# Antibody Fv variants against the copper chaperone CopZ

Target, copper chaperone CopZ from Cytophagales: MNTILTDILIFKTNILEADIPAIAVVLNAESRITRWSVDCGDIDCVLRIEAQQIATTDVIRLVRKAGFHCEELPD

Starting Fv, numbered sequentially along each chain: VH: QVQLVQSGAEVKKPGASVKVSCKAFGYTFTESWVHWVRQAPGQGLEWVGWILPDNGLTRYAQKFQGRVTMTRDTSISTAYMELSRLRSDDTAVYYCARAGEEYYDAMDSWGQGTMVTVSS VL: DIQMTQSPSSVSASVGDRVTIACQASQYVSDFLNWYQQRPGKAPQLLIYKASSLYSGVPSRFSGSGSGTDFTLTINSLQPEDFATYYCQQGLSQLWTFGGGTKLEIK

Modelled complex:
Amino acid sequence: MNTILTDILIFKTNILEADIPAIAVVLNAESRITRWSVDCGDIDCVLRIEAQQIATTDVIRLVRKAGFHCEELPD
Amino acid sequence: QVQLVQSGAEVKKPGASVKVSCKAFGYTFTESWVHWVRQAPGQGLEWVGWILPDNGLTRYAQKFQGRVTMTRDTSISTAYMELSRLRSDDTAVYYCARAGEEYYDAMDSWGQGTMVTVSS
Amino acid sequence: DIQMTQSPSSVSASVGDRVTIACQASQYVSDFLNWYQQRPGKAPQLLIYKASSLYSGVPSRFSGSGSGTDFTLTINSLQPEDFATYYCQQGLSQLWTFGGGTKLEIK
């Protein structure tokens, strides 16, 4: 079995803990995303995406469709 | 150039409803939130809510829950705000505004405003 | 809801003066803080976003600073066109709120 490389994408957002159900609907529907988390205690409300073959611009579009700010965090 | 053009002034009696329109020009209407903000005479700005034109998702300030409905028609790039059961303290200028492309929690383009007067 | 408190509510100043306007959030808002200018009879216009970033076309005499709960807008070398009302607005929560405004008047 050949291992497909998983990308780790990191974003600054304004997602709060109460918003998790709303963002989950959007992110869980995207088959290229295998895992995601939001650190609601973080100063930047960091969204961490584990995914295959998805661009940062695609993730930003998905998050913005759910009503949230999303910008790429360089690291 | 980005432009938001609103419908004209309205005079209403208490208990009626008003529907204000906001037509967008110069950008892709479905890609940016449309906000509604009101300003009573001599008062500050008050956020009413937003709509995402792409899917119709809305959020309303708690004060307006149950009285405001925001809709859009993407075929004519137009957003609407309807406020029901009007009271005299709903007298205000109602603005629509577009979320910014770079930092979308900011409202970077505003309509000219629509005066809504509620009087008996 | 996150409440935004502006001070002062009004200020009188002369052309050439430096003016500072304060905005305080009732809870942490990171740098999700924006400033607007509203001239009499006009719609508001975006001035500063992300606490300190100048919006396109805004003169460099305007600056913003702060993070978390305490923010300031500074106007260096006040010009006649700067006499207006200024509002801060938080964008962290999905329920956005404005400060009460600061009216800047000619002394």

All structures and binding effects here are computed by a structure prediction model, not measured.

## The heavy-chain and light-chain loops

Round 1. In this binder, heavy-chain L57F with light-chain S30Q is predicted to reduce binding. Neither this variant nor the start has a reliable position on the target, so contacts cannot explain the loss. The start remains the reference, the best design so far and the base for each new round.

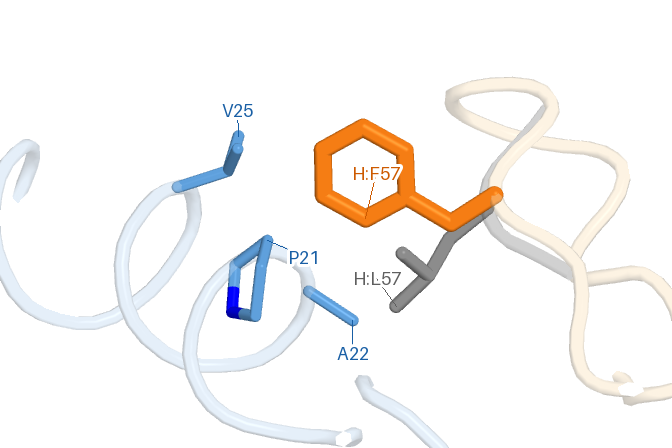
Heavy-chain L57F with target P21, A22 and V25, the old binder laid onto the new pose (old side chain gray, new orange, target blue). The close-ups each come from a single predicted structure, whose polar contacts are dashed; the text counts only contacts that most of the models share.

Round 2. For heavy-chain E102Y with light-chain S93T, predicted affinity is diminished versus the reference. An acid in CDR-H3 becomes aromatic and a serine in CDR-L3 gains a methyl group, but the pose remains too uncertain to interpret.

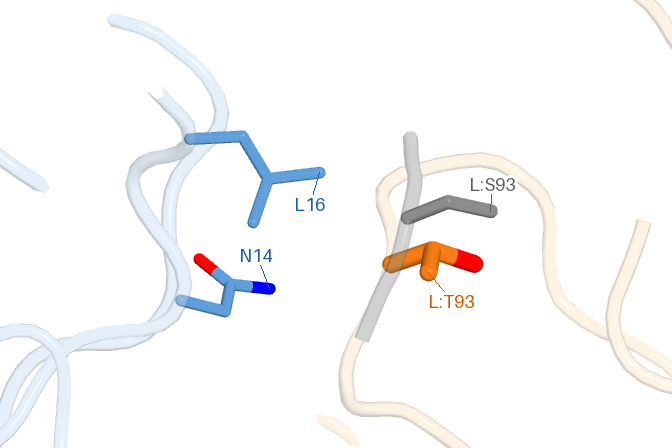
Light-chain S93T with target N14 and L16.

Round 3. Swapping in heavy-chain L57F and light-chain F32T is expected to leave a weaker binder, again without a dependable pose. L57F also appears in round 1, but never alone, so its own effect is unknown.

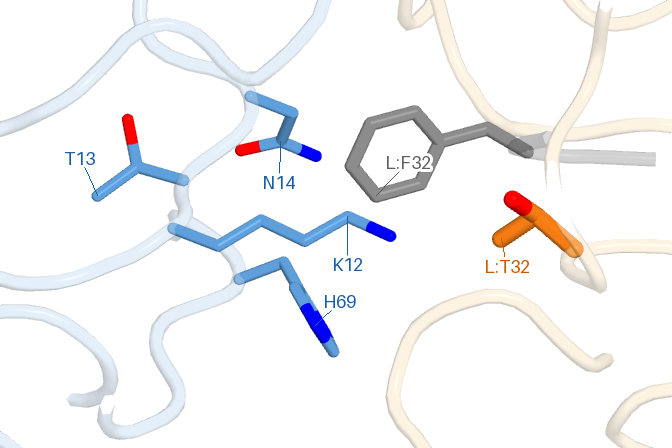
Light-chain F32T with target K12, T13, N14 and H69.

Round 4. Variant light-chain F32Y/L92R has greatly increased predicted affinity and becomes the reference. A credible pose now emerges. Y32 in CDR-L1 lies against target K12, N14 and H69 and hydrogen-bonds to the backbone of T13 and N14, while R92 in CDR-L3 rests on target L16. The tyrosine hydroxyl, absent from phenylalanine, may help fix the pose, though neither replacement can be credited alone.

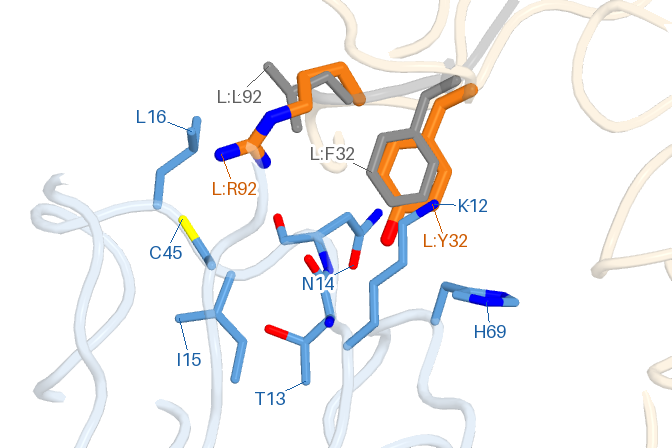
Light-chain F32Y/L92R with target K12, T13, N14, L16 and H69.

Round 5. Applied to the reference, heavy-chain L52D with light-chain S93Y strongly disfavors predicted binding. In the reference, L52 lies against target K65 and S93 grazes target N14 and L16. An aspartate might seem a natural partner for that lysine, but the variant cannot be placed reliably, and either replacement could be responsible.

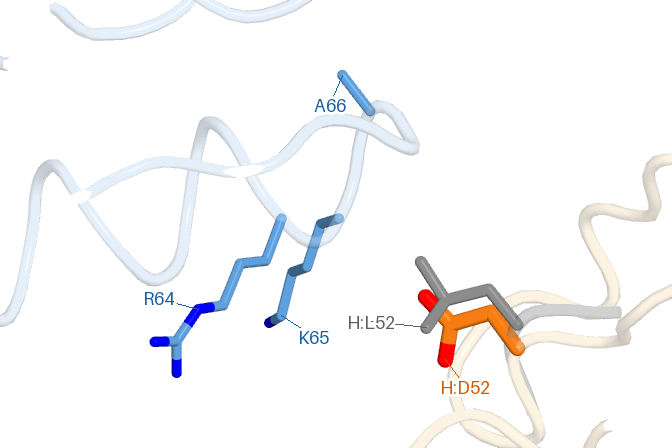
Heavy-chain L52D with target R64, K65 and A66.

Round 6. In this binder, light-chain S30K sharply reduces modelled binding, and the pose becomes uncertain. The serine only brushes target K12, I43 and D44. A long, positive side chain here may crowd the site or repel K12, despite the nearby acid.

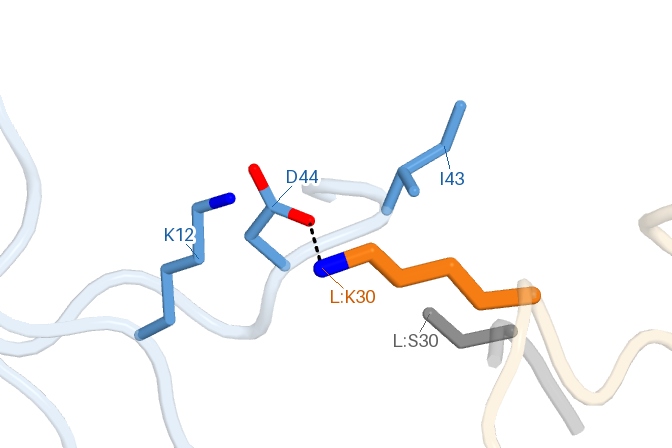
Light-chain S30K with target K12, I43 and D44.

Round 7. With heavy-chain N55Y/Y104L, predicted affinity is greatly diminished versus the reference. N55 in CDR-H2 normally hydrogen-bonds to the backbone of target K65, while Y104 in CDR-H3 hydrogen-bonds to target K12 and lies against H69 and E71. Replacing both leaves no trustworthy pose, and their effects cannot be separated.

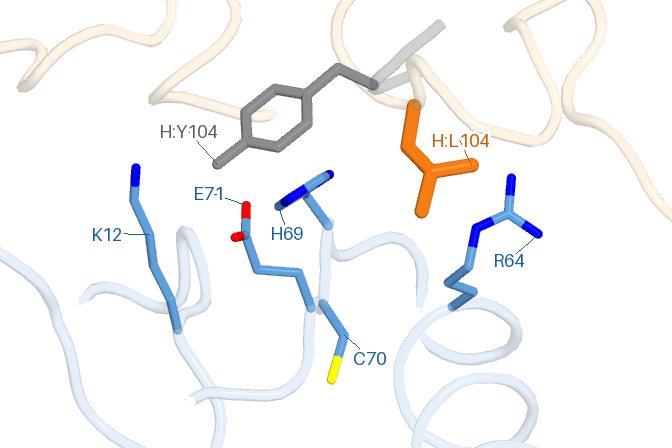
Heavy-chain Y104L with target K12, H69 and E71, the variant laid onto the earlier design's pose.

## Around target R64 and H69

Round 8. Swapping in heavy-chain S32D/L52S is expected to give a stronger binder, and both replacements enter the reference. S32 in CDR-H1 has no steady target contact, whereas D32 forms a salt bridge with target R64. The smaller S52 keeps only a faint contact with target K65.

Nearby, heavy-chain W33 and A99 gain backbone-mediated hydrogen bonds with target R64, and heavy-chain D54 settles against K65. This closer fit to the target helix plausibly outweighs the lost hydrogen bonds from heavy-chain Y104 to target K12 and from light-chain G91 to target N14. The credit belongs to the pair.

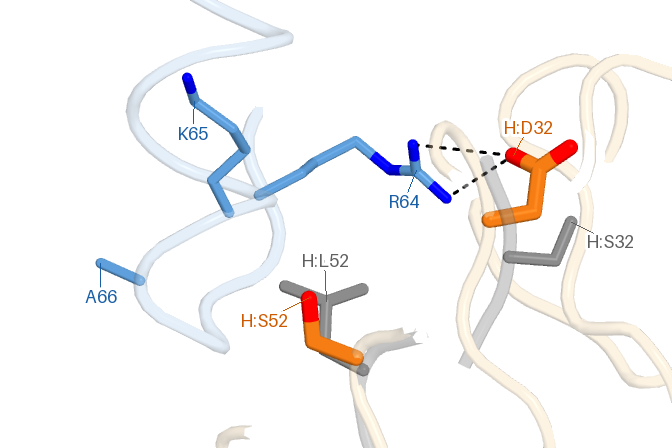
Heavy-chain S32D/L52S with target R64, K65 and A66.

Round 9. Applied to the reference, heavy-chain D105Y with light-chain W96H strongly disfavors computed binding. D105 forms a salt bridge with target R64 and a hydrogen bond to H69, while the tyrosine merely leans on R64. Light-chain H96 loses the tryptophan's slight contact with target H69. Heavy-chain E31, D32 and A99 also lose their polar links to target R64, so disruption of that network is a likely cause.

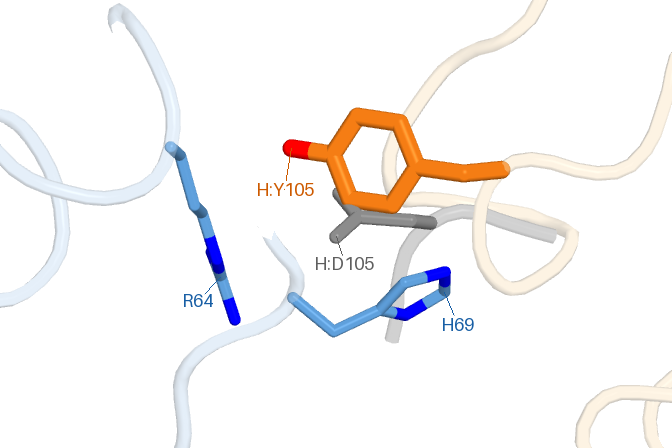
Heavy-chain D105Y with target R64 and H69.

Round 10. Variant heavy-chain Y104K/D105E has decreased predicted affinity relative to the reference. E105 keeps the salt bridge to target R64 and the hydrogen bond to H69. K104 only skims target H69 and E71, where the tyrosine rests against E71. Losing the ring may be the cost, although the longer acid could also contribute.

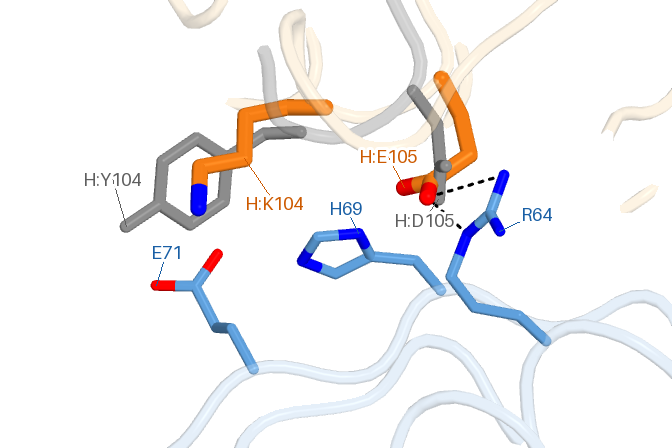
Heavy-chain Y104K/D105E with target R64, H69 and E71.

## Around target K12 and N14

Round 11. In this binder, light-chain Y32D boosts predicted binding and is carried into the reference. The tyrosine's packing against target K12 and H69 and its bond to the T13 backbone give way to a salt bridge with K12. New hydrogen bonds to the target backbone join heavy-chain R59 to G67, light-chain R92 to T13 and light-chain Q94 to N14, while some earlier contacts lapse. Charge pairing and this rearrangement appear to outweigh placing an acid near target E71.

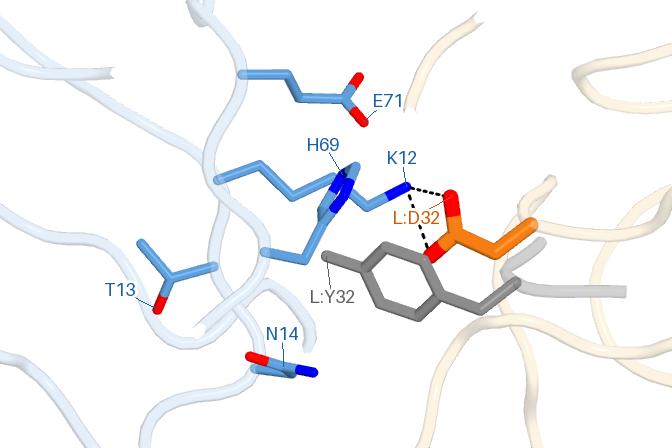
Light-chain Y32D with target K12, T13, N14, H69 and E71.

Round 12. With light-chain Q94S, predicted affinity is greatly diminished versus the reference. The glutamine hydrogen-bonds to target D19 and the N14 backbone, and fits against N14 and F68. Serine hardly reaches N14, and heavy-chain R59 loses its bond to target G67. The site seems to need glutamine's reach as well as its polarity.

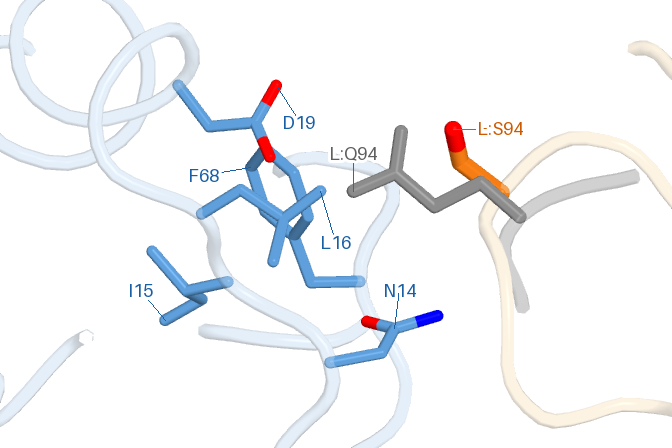
Light-chain Q94S with target N14, D19 and F68.

Round 13. Swapping in light-chain S93Q is expected to leave a weaker binder. Either side chain only grazes target N14, so direct contacts do not explain the drop. The effect may be indirect: neighboring light-chain R92 loses its bond to the target T13 backbone and comes close to the like charge of K12.

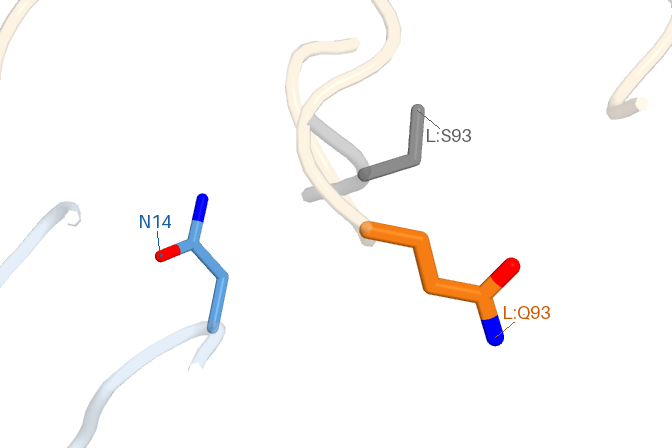
Light-chain S93Q with target N14.

Round 14. The variant combining heavy-chain R59W and light-chain Y28M has decreased predicted affinity. M28 lies against target I43, as the tyrosine does, but W59 loses the arginine's hydrogen bond to the target G67 backbone. Light-chain Q94 bonds to G67 instead, giving up its bonds to target N14 and D19. That exchange may be the cost, though neither replacement is tested alone.

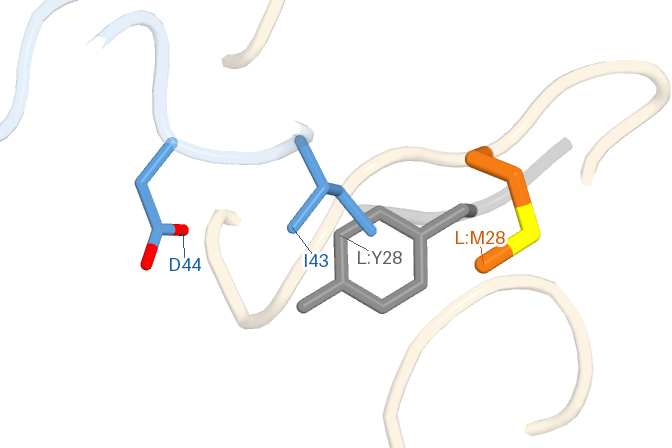
Light-chain Y28M with target I43 and D44.

## CDR-H3 and CDR-L3

Round 15. Applied to the reference, heavy-chain E101D is predicted to be about binding-neutral and is not kept. Glutamate contacts target I60 and R64, while the shorter aspartate reaches only R64. The I60 contact therefore seems to add little.

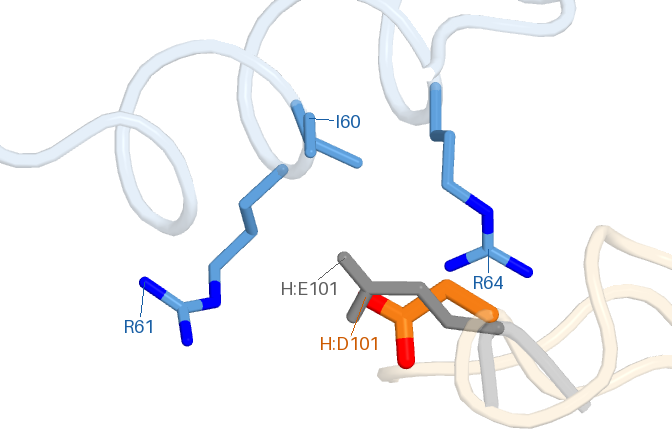
Heavy-chain E101D with target I60, R61 and R64.

Round 16. In this binder, light-chain R92D reduces predicted binding. Arginine hydrogen-bonds to the backbone of target T13 and I43, and aspartate trades those bonds for a salt bridge with K12. Because light-chain D31 and D32 already pair with that lysine, another acid probably adds less than the backbone bonds provide.

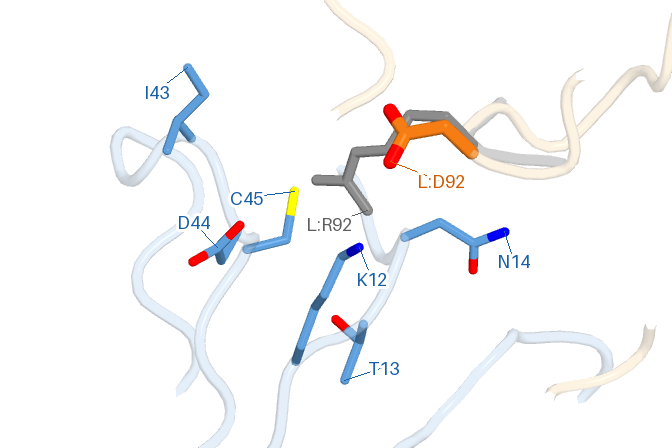
Light-chain R92D with target K12, T13 and I43.

Round 17. With heavy-chain Y104R, predicted affinity is greatly diminished versus the reference. Like the tyrosine, arginine lies against target E71, and it adds a salt bridge there and a contact with H69. However, it also brings positive charge close to target K12. Light-chain S30 loses its hydrogen bond to that lysine, and heavy-chain R59 its bond to target G67. Repulsion and these shifts plausibly outweigh the new ion pair.

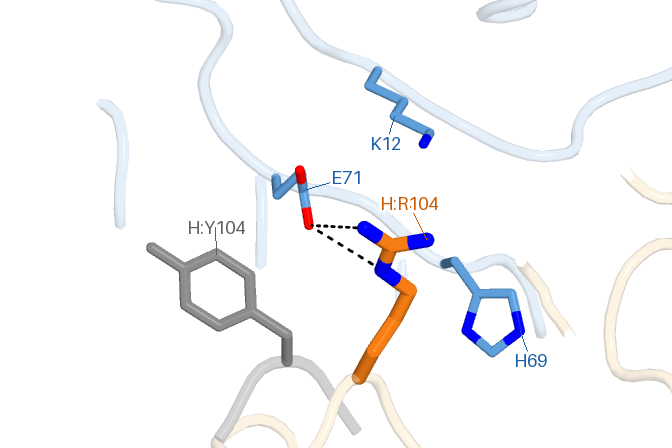
Heavy-chain Y104R with target K12, H69 and E71.

## The whole interface

The best design is the reference from round 11, which differs from the start by heavy-chain S32D/L52S and light-chain F32D/L92R. It is predicted to bind far better than the start, with moderate confidence in the modelled interface.

Its sequence: VH: QVQLVQSGAEVKKPGASVKVSCKAFGYTFTEDWVHWVRQAPGQGLEWVGWISPDNGLTRYAQKFQGRVTMTRDTSISTAYMELSRLRSDDTAVYYCARAGEEYYDAMDSWGQGTMVTVSS VL: DIQMTQSPSSVSASVGDRVTIACQASQYVSDDLNWYQQRPGKAPQLLIYKASSLYSGVPSRFSGSGSGTDFTLTINSLQPEDFATYYCQQGRSQLWTFGGGTKLEIK

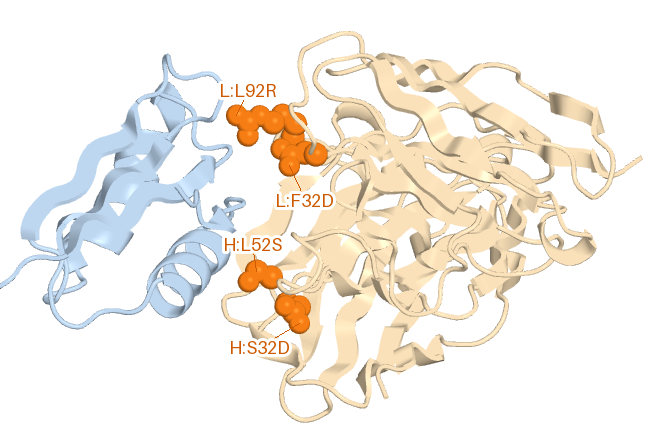
The final complex, with the target pale blue, the binder pale orange and side chains that differ from the start as orange spheres.

The predictions favor acids facing the target's basic residues: heavy-chain D32 and D105 at R64, heavy-chain D54 at K65, and light-chain D31 and D32 at K12. They also favor long hydrogen-bond donors that reach the target backbone, most clearly light-chain Q94 and R92, and probably heavy-chain R59. Aromatic packing completes the interface, with heavy-chain W33 against target R64, G67 and F68 and heavy-chain Y104 against target E71.

Serine is preferred to the larger residues tried at light-chain 30 and 93, while heavy-chain 101 accepts either acid. The predictions argue against adding positive charge near target K12, disturbing the polar network around target R64, shortening light-chain Q94, or trading the backbone bonds of light-chain R92 for another salt bridge.